# Substitutions in a nanobody designed against a bacterial DUF192 protein

## Target and site

The target was a bacterial DUF192 domain-containing protein, of which the sequence below may represent a single domain.

Target sequence: MKIRTHLKSGMKLVDMKLCGTSLQVEVASTPAEKQKGLMFRQALPENQGMLFRFNKPQQVSFWMDNTAIPLDVGFFTGDGKLREVHSLKPFDLNSVSSKRKDIQYALEVNRGWFKHHCQ

Starting nanobody (VHH) sequence: QVQLQESGGGLVQAGGSLRLSCVASGRISDINNVVWFRQAPGKERKFVAAIQGGNTYYAESVKGRFTISRDNAKNTVHLQMNSLKPEDTAVYYCHSSDDRYKKSYWGKGTQVTVSS

Computed backbone of the complex, before any changes:
Amino acid sequence: MKIRTHLKSGMKLVDMKLCGTSLQVEVASTPAEKQKGLMFRQALPENQGMLFRFNKPQQVSFWMDNTAIPLDVGFFTGDGKLREVHSLKPFDLNSVSSKRKDIQYALEVNRGWFKHHCQ
Amino acid sequence: QVQLQESGGGLVQAGGSLRLSCVASGRISDINNVVWFRQAPGKERKFVAAIQGGNTYYAESVKGRFTISRDNAKNTVHLQMNSLKPEDTAVYYCHSSDDRYKKSYWGKGTQVTVSS
Repeated sequence: MKIRTHLKSGMKLVDMKLCGTSLQVEVASTPAEKQKGLMFRQALPENQGMLFRFNKPQQVSFWMDNTAIPLDVGFFTGDGKLREVHSLKPFDLNSVSSKRKDIQYALEVNRGWFKHHCQ
Repeated sequence: QVQLQESGGGLVQAGGSLRLSCVASGRISDINNVVWFRQAPGKERKFVAAIQGGNTYYAESVKGRFTISRDNAKNTVHLQMNSLKPEDTAVYYCHSSDDRYKKSYWGKGTQVTVSS
């Protein structure tokens, strides 16, 4: 696990592997971290993302309030299996909700990352 | 308590120009991020333009025609709208949020009508 001390968010970066590709992710676990997400960021490096962790299986909803970066979001069950991928439009206030009710992780990455790496 | 007020809407012929203003009042010390949305009747609110810190962002449909700017001395954000088209007809809302207070603020909207 690598720790990036220069991130303005104050979150730790962790290494993860998904679809044969290495990623560095900030982990959002507290309600405050999850609410802020990637708001106010100008850019996200190509193989970086934000991993949202939920305490229990649930339906999750994401919006792009104050979020300029074009993103996709992947929804995972507690076993770490990717179940859904959705596109998020910059500044779109309409929420995108998971279809499943047993989501425990969400990963936000740059638009097109899942398609490029996960086919 | 922060209040946002839009002004500058009205009726204009296609090809014309309007300048919208979003003024913050109350205890907000300055406007650091403002997003303009627009909503036609029966449709979802759509992003138009944003200013966040020193950066500006535009919906593709308005790039080159609209310019967002900030006057910190008057605690005001402007949206200059040039080369207006009938498709730009909507109620325009300004929106601001303050991460420190975890609050978001909306104006009441200003009508823009572009006649052909």

The site lay mostly in loops, which supplied target M39, F40, R41, Q42, D65, N66, A68, P90, F91, L93 and N94; target Q35 and K36 were helical. Numbering is sequential along each chain rather than by an antibody scheme, and residues belong to the binder unless marked as the target's. All structures and outcomes here came from computational prediction, not from experiment.

In the starting model, V35, F47, A50, Q52 and Y57 surrounded target F91, while N33 and D99 rested against target F40. Framework residues F37 and W106 met target L93, and hydrogen bonds linked E44 to target N94 and both Q52 and S97 to target N66. Each candidate was made from, and compared with, the best design so far.

## CDR2 and the contacts around target F40

Predicted binding under Q52D+H95F+D99N was impaired, and the candidate was set aside. Q52 had hydrogen-bonded to the backbone of target N66 and leaned on target F91, H95 had grazed target D65, and D99 had formed a salt bridge with target K36. The variant could not be placed reliably. Aspartate lacks the amide donor of glutamine and asparagine lacks the charge of aspartate, so either loss may have mattered, as may the added phenyl ring.

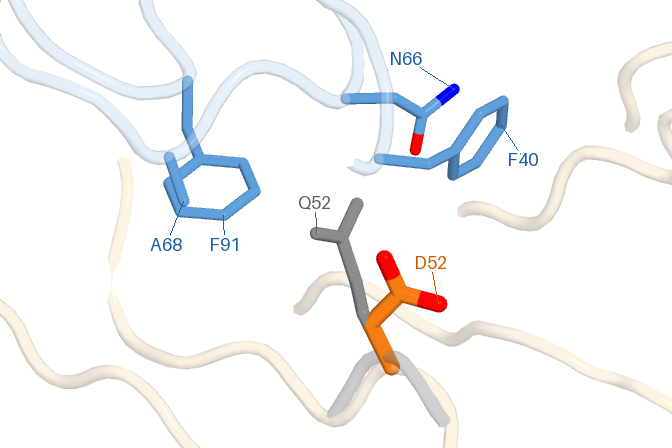
Q52D, laid onto the earlier pose near target F40, N66, A68 and F91, with the old side chain in gray, the new one in orange and target residues in blue. Only one of the repeated predictions is pictured each time, with dashes for its possible hydrogen bonds; the description keeps to bonds found in a majority of the models.

When Y57L was applied, predicted binding went down, and tyrosine was kept. Its ring had lain against target A68 and F91 from CDR2, whereas the leucine variant had no dependable binding geometry. Hydrophobicity alone was apparently insufficient here.

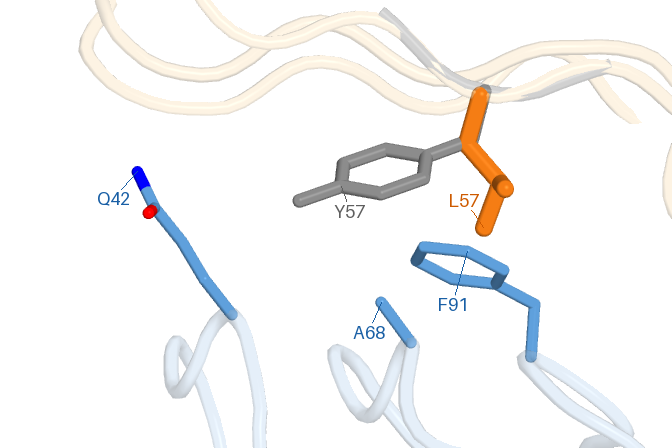
Y57L, overlaid on the earlier pose beside target Q42, A68 and F91.

The computation for I28T+Y57I+R100Y gave tighter binding, and this became the best design so far. I57 preserved the contacts with target A68 and F91, so a ring was not essential. Neither position 28 in CDR1 nor position 100 in CDR3 touched the target consistently, before or after. The contacts did not explain the gain, and the other two substitutions prevented a direct comparison of isoleucine with leucine.

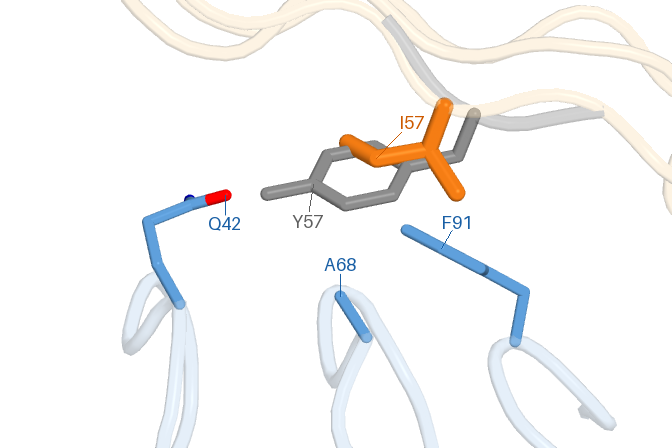
Y57I with target Q42, A68 and F91.

Once the binder acquired D99K, the modelled complex was far less stable, and the substitution was dropped. D99 in CDR3 had paired with target K36 and lain against target F40; with lysine, no trustworthy pose emerged. Replacing an attraction with two neighboring positive charges was a plausible cause.

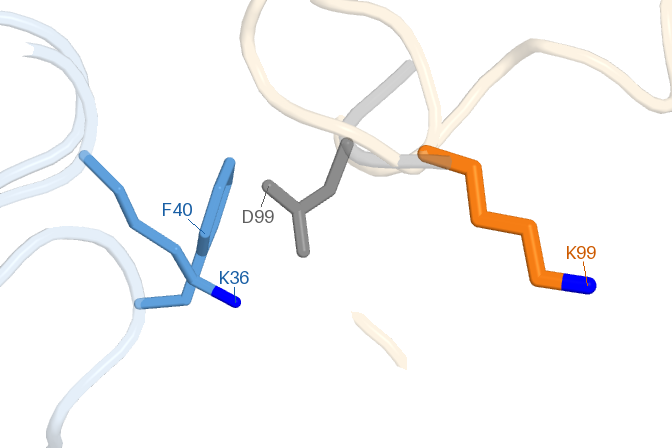
D99K, superimposed on the earlier pose with target K36 and F40.

Relative to the best design so far, I31V made a poorer predicted binder and was not retained. I31 had no persistent target contact, yet removing one methylene group left the pose uncertain. An effect on the shape of CDR1 was possible, but the contacts offered no explanation.

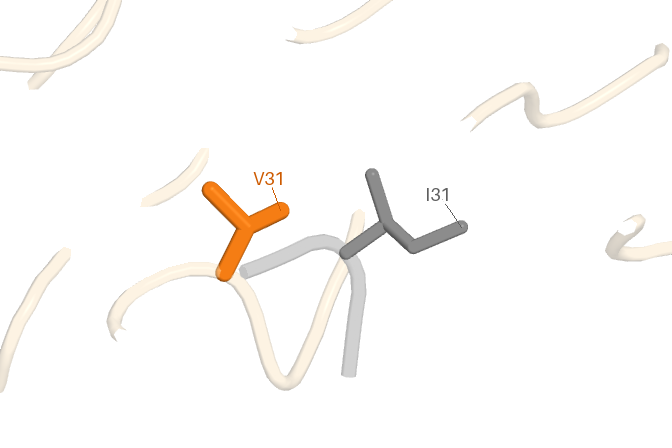
I31V, laid onto the earlier pose, with no target residue close enough to draw.

Predicted binding under A50L+Q52E+D99E was severely impaired, and all three were discarded. A50 had touched target F91, Q52 had contacted target F40, F91 and the N66 backbone, and D99 had held the salt bridge to target K36. No reliable placement was found. Leucine may have crowded target F91, E52 had lost an amide donor, and E99 kept its charge but extended its reach; these effects could not be separated.

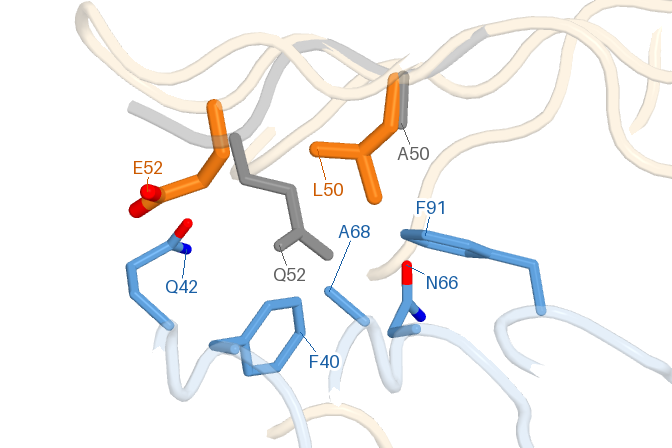
Q52E and A50L, overlaid on the earlier pose near target F40, Q42, N66, A68 and F91.

## The CDR loops along target Q35 to Q42

With G54S+I57Y+Y101G applied, predicted binding went up sharply, and the candidate became the best design so far. The restored Y57 met target A68 and F91, as isoleucine had, and position 54 remained without a lasting contact. Y101 had not engaged the target, but G101 formed a backbone hydrogen bond to target Q35. The flexibility of glycine may have let CDR3 approach the helix, although its contribution was not isolated.

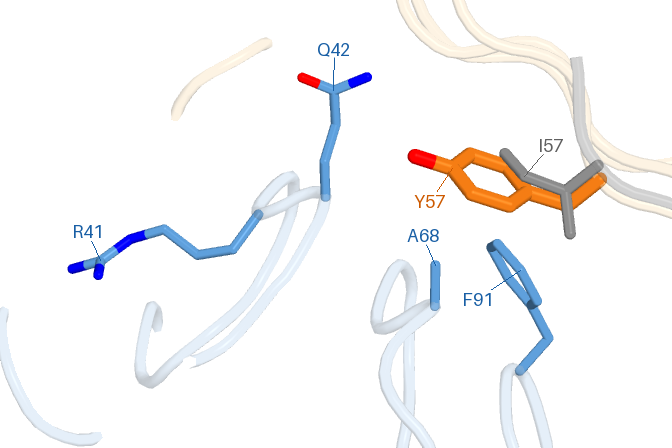
I57Y with target R41, Q42, A68 and F91.

The computation for N55H+D98N+Y100F gave weaker binding, and the set was rejected. Y100 had only brushed target K36 and F40, whereas F100 nestled against target Q35, K36, M39 and F40 and made a backbone hydrogen bond to target Q35. Meanwhile, H55 stayed against target Q42 without the hydrogen bond of N55, and N98 lost the faint contact of D98 with target F40. Broader contact at one position thus did not ensure a better design.

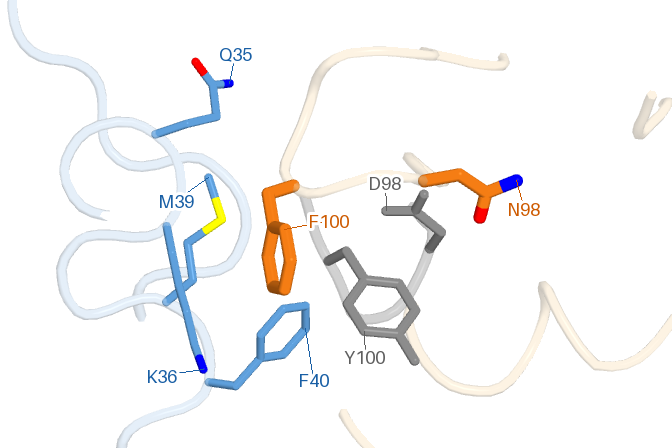
Y100F and D98N with target Q35, K36, M39 and F40, the old binder being laid onto the new pose.

After the binder acquired N33F+N55L+K102T, the modelled complex was about as stable as before, and the earlier design was kept. F33 extended the CDR1 contact from target F40 to target N66 and F91, and N32 also reached target F40. However, Q52 gave up its previous contacts for a hydrogen bond to the target F40 backbone, and L55 touched target Q42 without hydrogen bonding. T102, like lysine, only skimmed target Q35. Gains and losses may have cancelled.

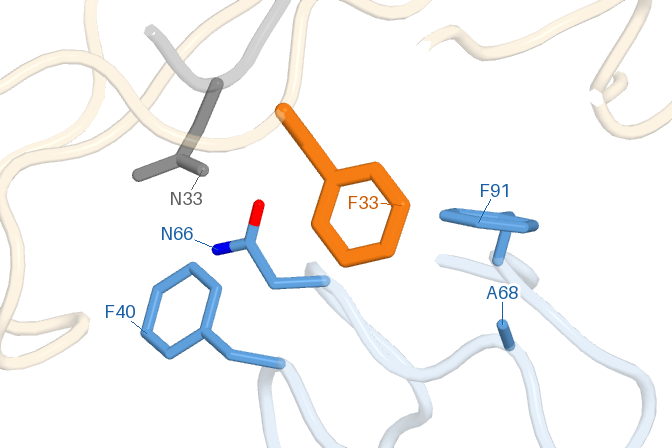
N33F with target F40, N66, A68 and F91.

Compared with the best design so far, N33D+D98T+Y100I made a much poorer predicted binder and was set aside. All three original residues had bordered target F40, although D98 and Y100 did so only lightly. The variant's pose was unresolved. A charge beside the target's phenyl ring, or two β-branched residues constraining CDR3, could have been responsible.

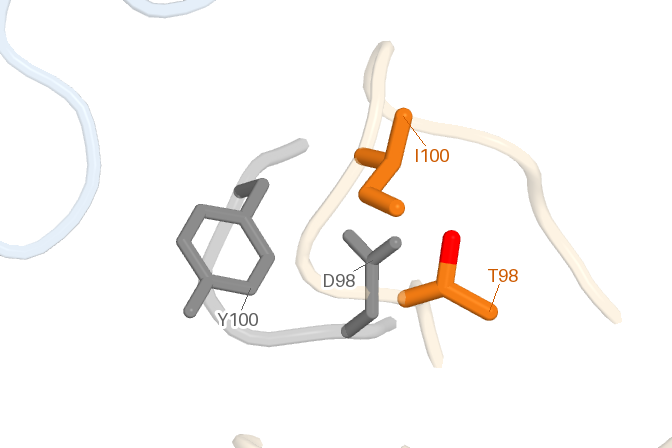
Y100I and D98T, superimposed on the earlier pose, with no target residue near enough to show.

Predicted binding under N33Q was impaired, so asparagine stayed. The longer amide kept the contact with target F40 and added a hydrogen bond to target N66, but Q52 lost its contact with target F91. As with F33, enlarging this residue seemed to disturb Q52, which may have outweighed the new bond.

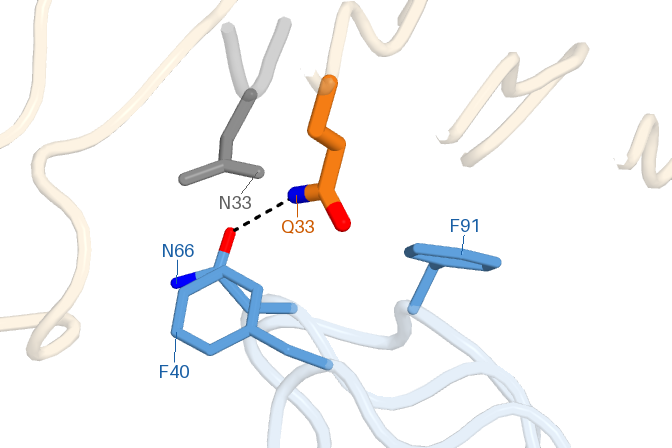
N33Q with target F40, N66 and F91.

When K103E was applied, predicted binding went up, and the substitution was carried forward. Neither side chain at this CDR3 position contacted the target consistently, so no direct interaction accounted for the gain. The charge reversal might have suited a site containing target K36 and R41, or altered the loop next to K102.

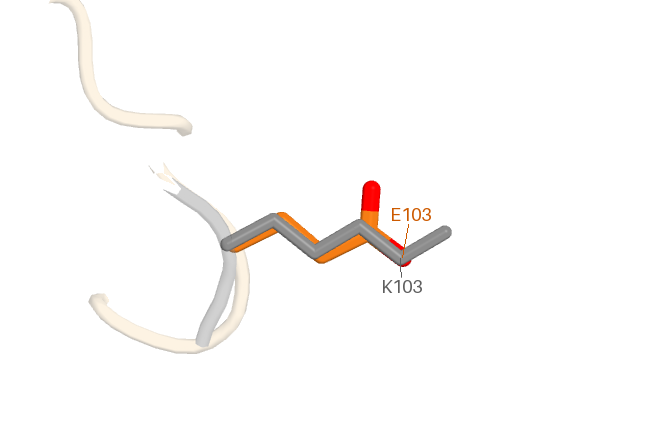
K103E, with no target residue close enough to draw.

## The surroundings of target F91 and N66, and the adjoining CDR3

The computation for V35D+A50K+Y57Q gave much weaker binding, and none was adopted. All three original side chains had lined the space around target F91, and the variant had no credible pose. Two charges and an amide probably made a poor environment for a phenyl ring, since polar groups are costly to remove from water.

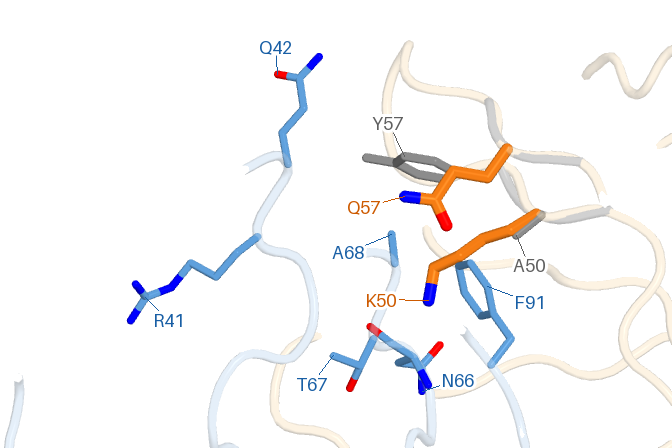
Y57Q and A50K, laid onto the earlier pose near target R41, Q42, N66, T67, A68 and F91.

Once the binder acquired A50P, the modelled complex was less stable, and alanine was retained. Proline still touched target F91, so the contacts did not explain the decline. Its ring adds bulk and removes a backbone NH, either of which may have strained the start of CDR2.

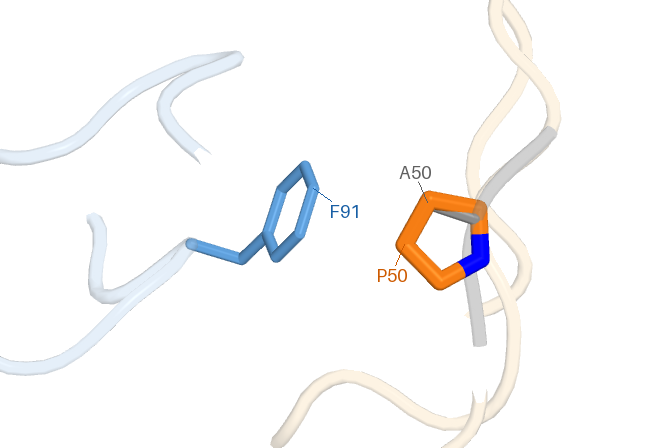
A50P beside target F91.

Relative to the best design so far, Y100M made a roughly equivalent predicted binder, and tyrosine was left in place. Both residues made only glancing contact with target K36 and F40, suggesting that this peripheral position did not depend on an aromatic ring.

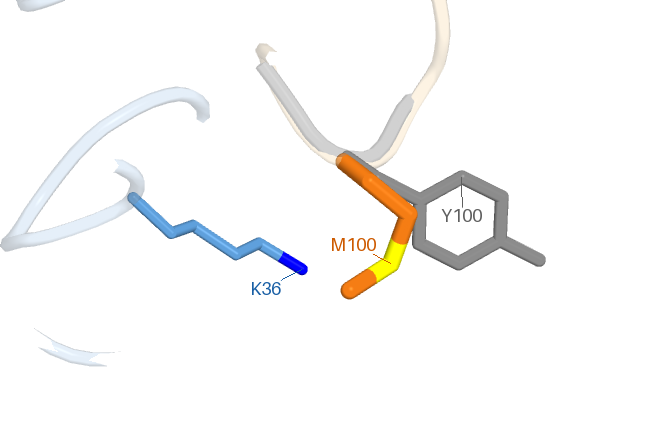
Y100M near target K36.

Predicted binding under V35P was strongly impaired, and valine was kept. Proline lost the contact with target F91, and the CDR3 contacts shifted: S97 hydrogen-bonded to target D65, D99 met target F40 and Y100 met target A32, while G101 lost its bond to target Q35. Proline may have both opened a gap beside target F91 and distorted the strand that supports the loops.

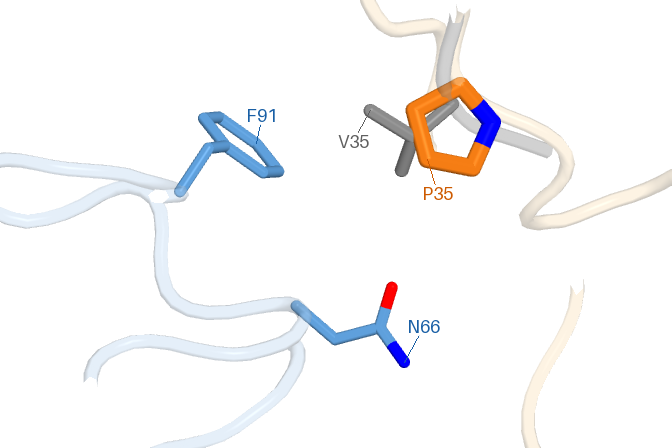
V35P with target N66 and F91.

With S97P+D98W+Y100N applied, predicted binding fell steeply, and the candidate was discarded. S97 had hydrogen-bonded to target N66, while D98 and Y100 had sat at the edge of target F40. The variant could not be positioned with confidence. Proline removed the serine hydroxyl and tryptophan added considerable bulk, but no single cause was established.

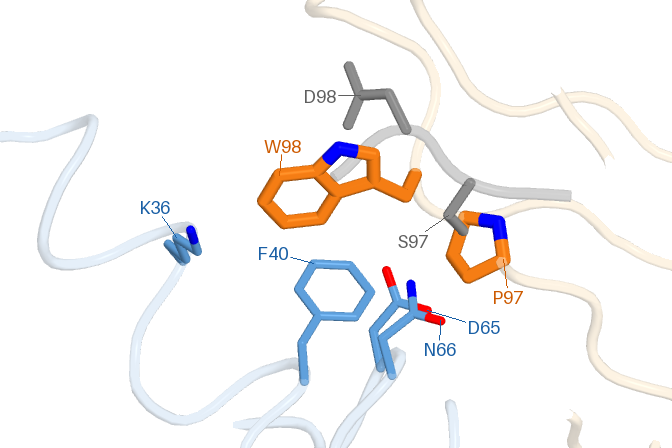
D98W and S97P, overlaid on the earlier pose with target K36, F40, D65 and N66.

The computation for N33V+Q52L+N55Y gave much weaker binding, and the set was not kept. V33 touched target F40 and N66. L52 lay against target F40 and Q42, having lost target F91 and the bond to the target N66 backbone, and Y55 met target Q42 without a hydrogen bond. New contacts from N32 to target F40 and from H95 to target D65 apparently did not compensate for replacing the three amides.

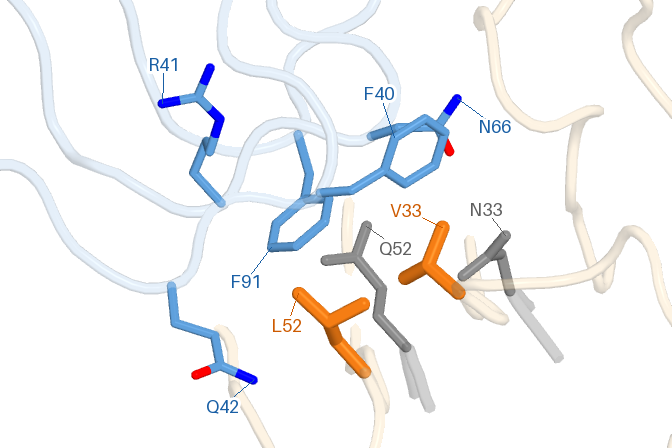
Q52L and N33V with target F40, R41, Q42, N66 and F91.

## The resulting design

The best design overall carried I28T+G54S+R100Y+Y101G+K103E, with Y57 restored. Its predicted binding was far better than that of the start, and its interface was modelled with confidence.

Final sequence: QVQLQESGGGLVQAGGSLRLSCVASGRTSDINNVVWFRQAPGKERKFVAAIQGSNTYYAESVKGRFTISRDNAKNTVHLQMNSLKPEDTAVYYCHSSDDYGKESYWGKGTQVTVSS

Most starting contacts persisted. In CDR3, G101 added its backbone hydrogen bond to target Q35, and D99 now engaged target K36 through a backbone hydrogen bond rather than the original salt bridge.

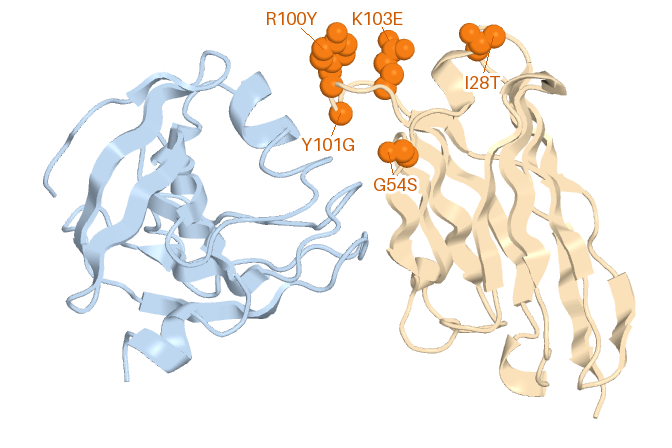
The whole final complex, with the target in pale blue, the binder in pale orange and side chains that differ from the start as orange spheres.

## What the target wanted from a binder

The predictions favored a close, largely nonpolar enclosure for target F91, built from V35, a small A50, F47 and Y57. Isoleucine could also make the contacts at position 57, whereas leucine alone fared worse. F37 and W106 covered target L93 and E44 bonded to target N94, although the framework contacts were never varied.

Around this core, the models favored compact polar residues: N33 against target F40, Q52 at the target N66 backbone, N55 at target Q42 and S97 at target N66. The evidence for the last three came only from combined substitutions. In CDR3, the favored design had aspartate at 99, glycine at 101 and glutamate at 103, while position 100 accepted tyrosine or methionine.

The predictions argued against proline at 35 or 50, lysine at 99 and, less directly, charged residues around target F91. They also cautioned against judging by contacts alone: added contacts could come at the expense of existing ones, and positions 31 and 103 affected predicted binding without any consistent contact with the target.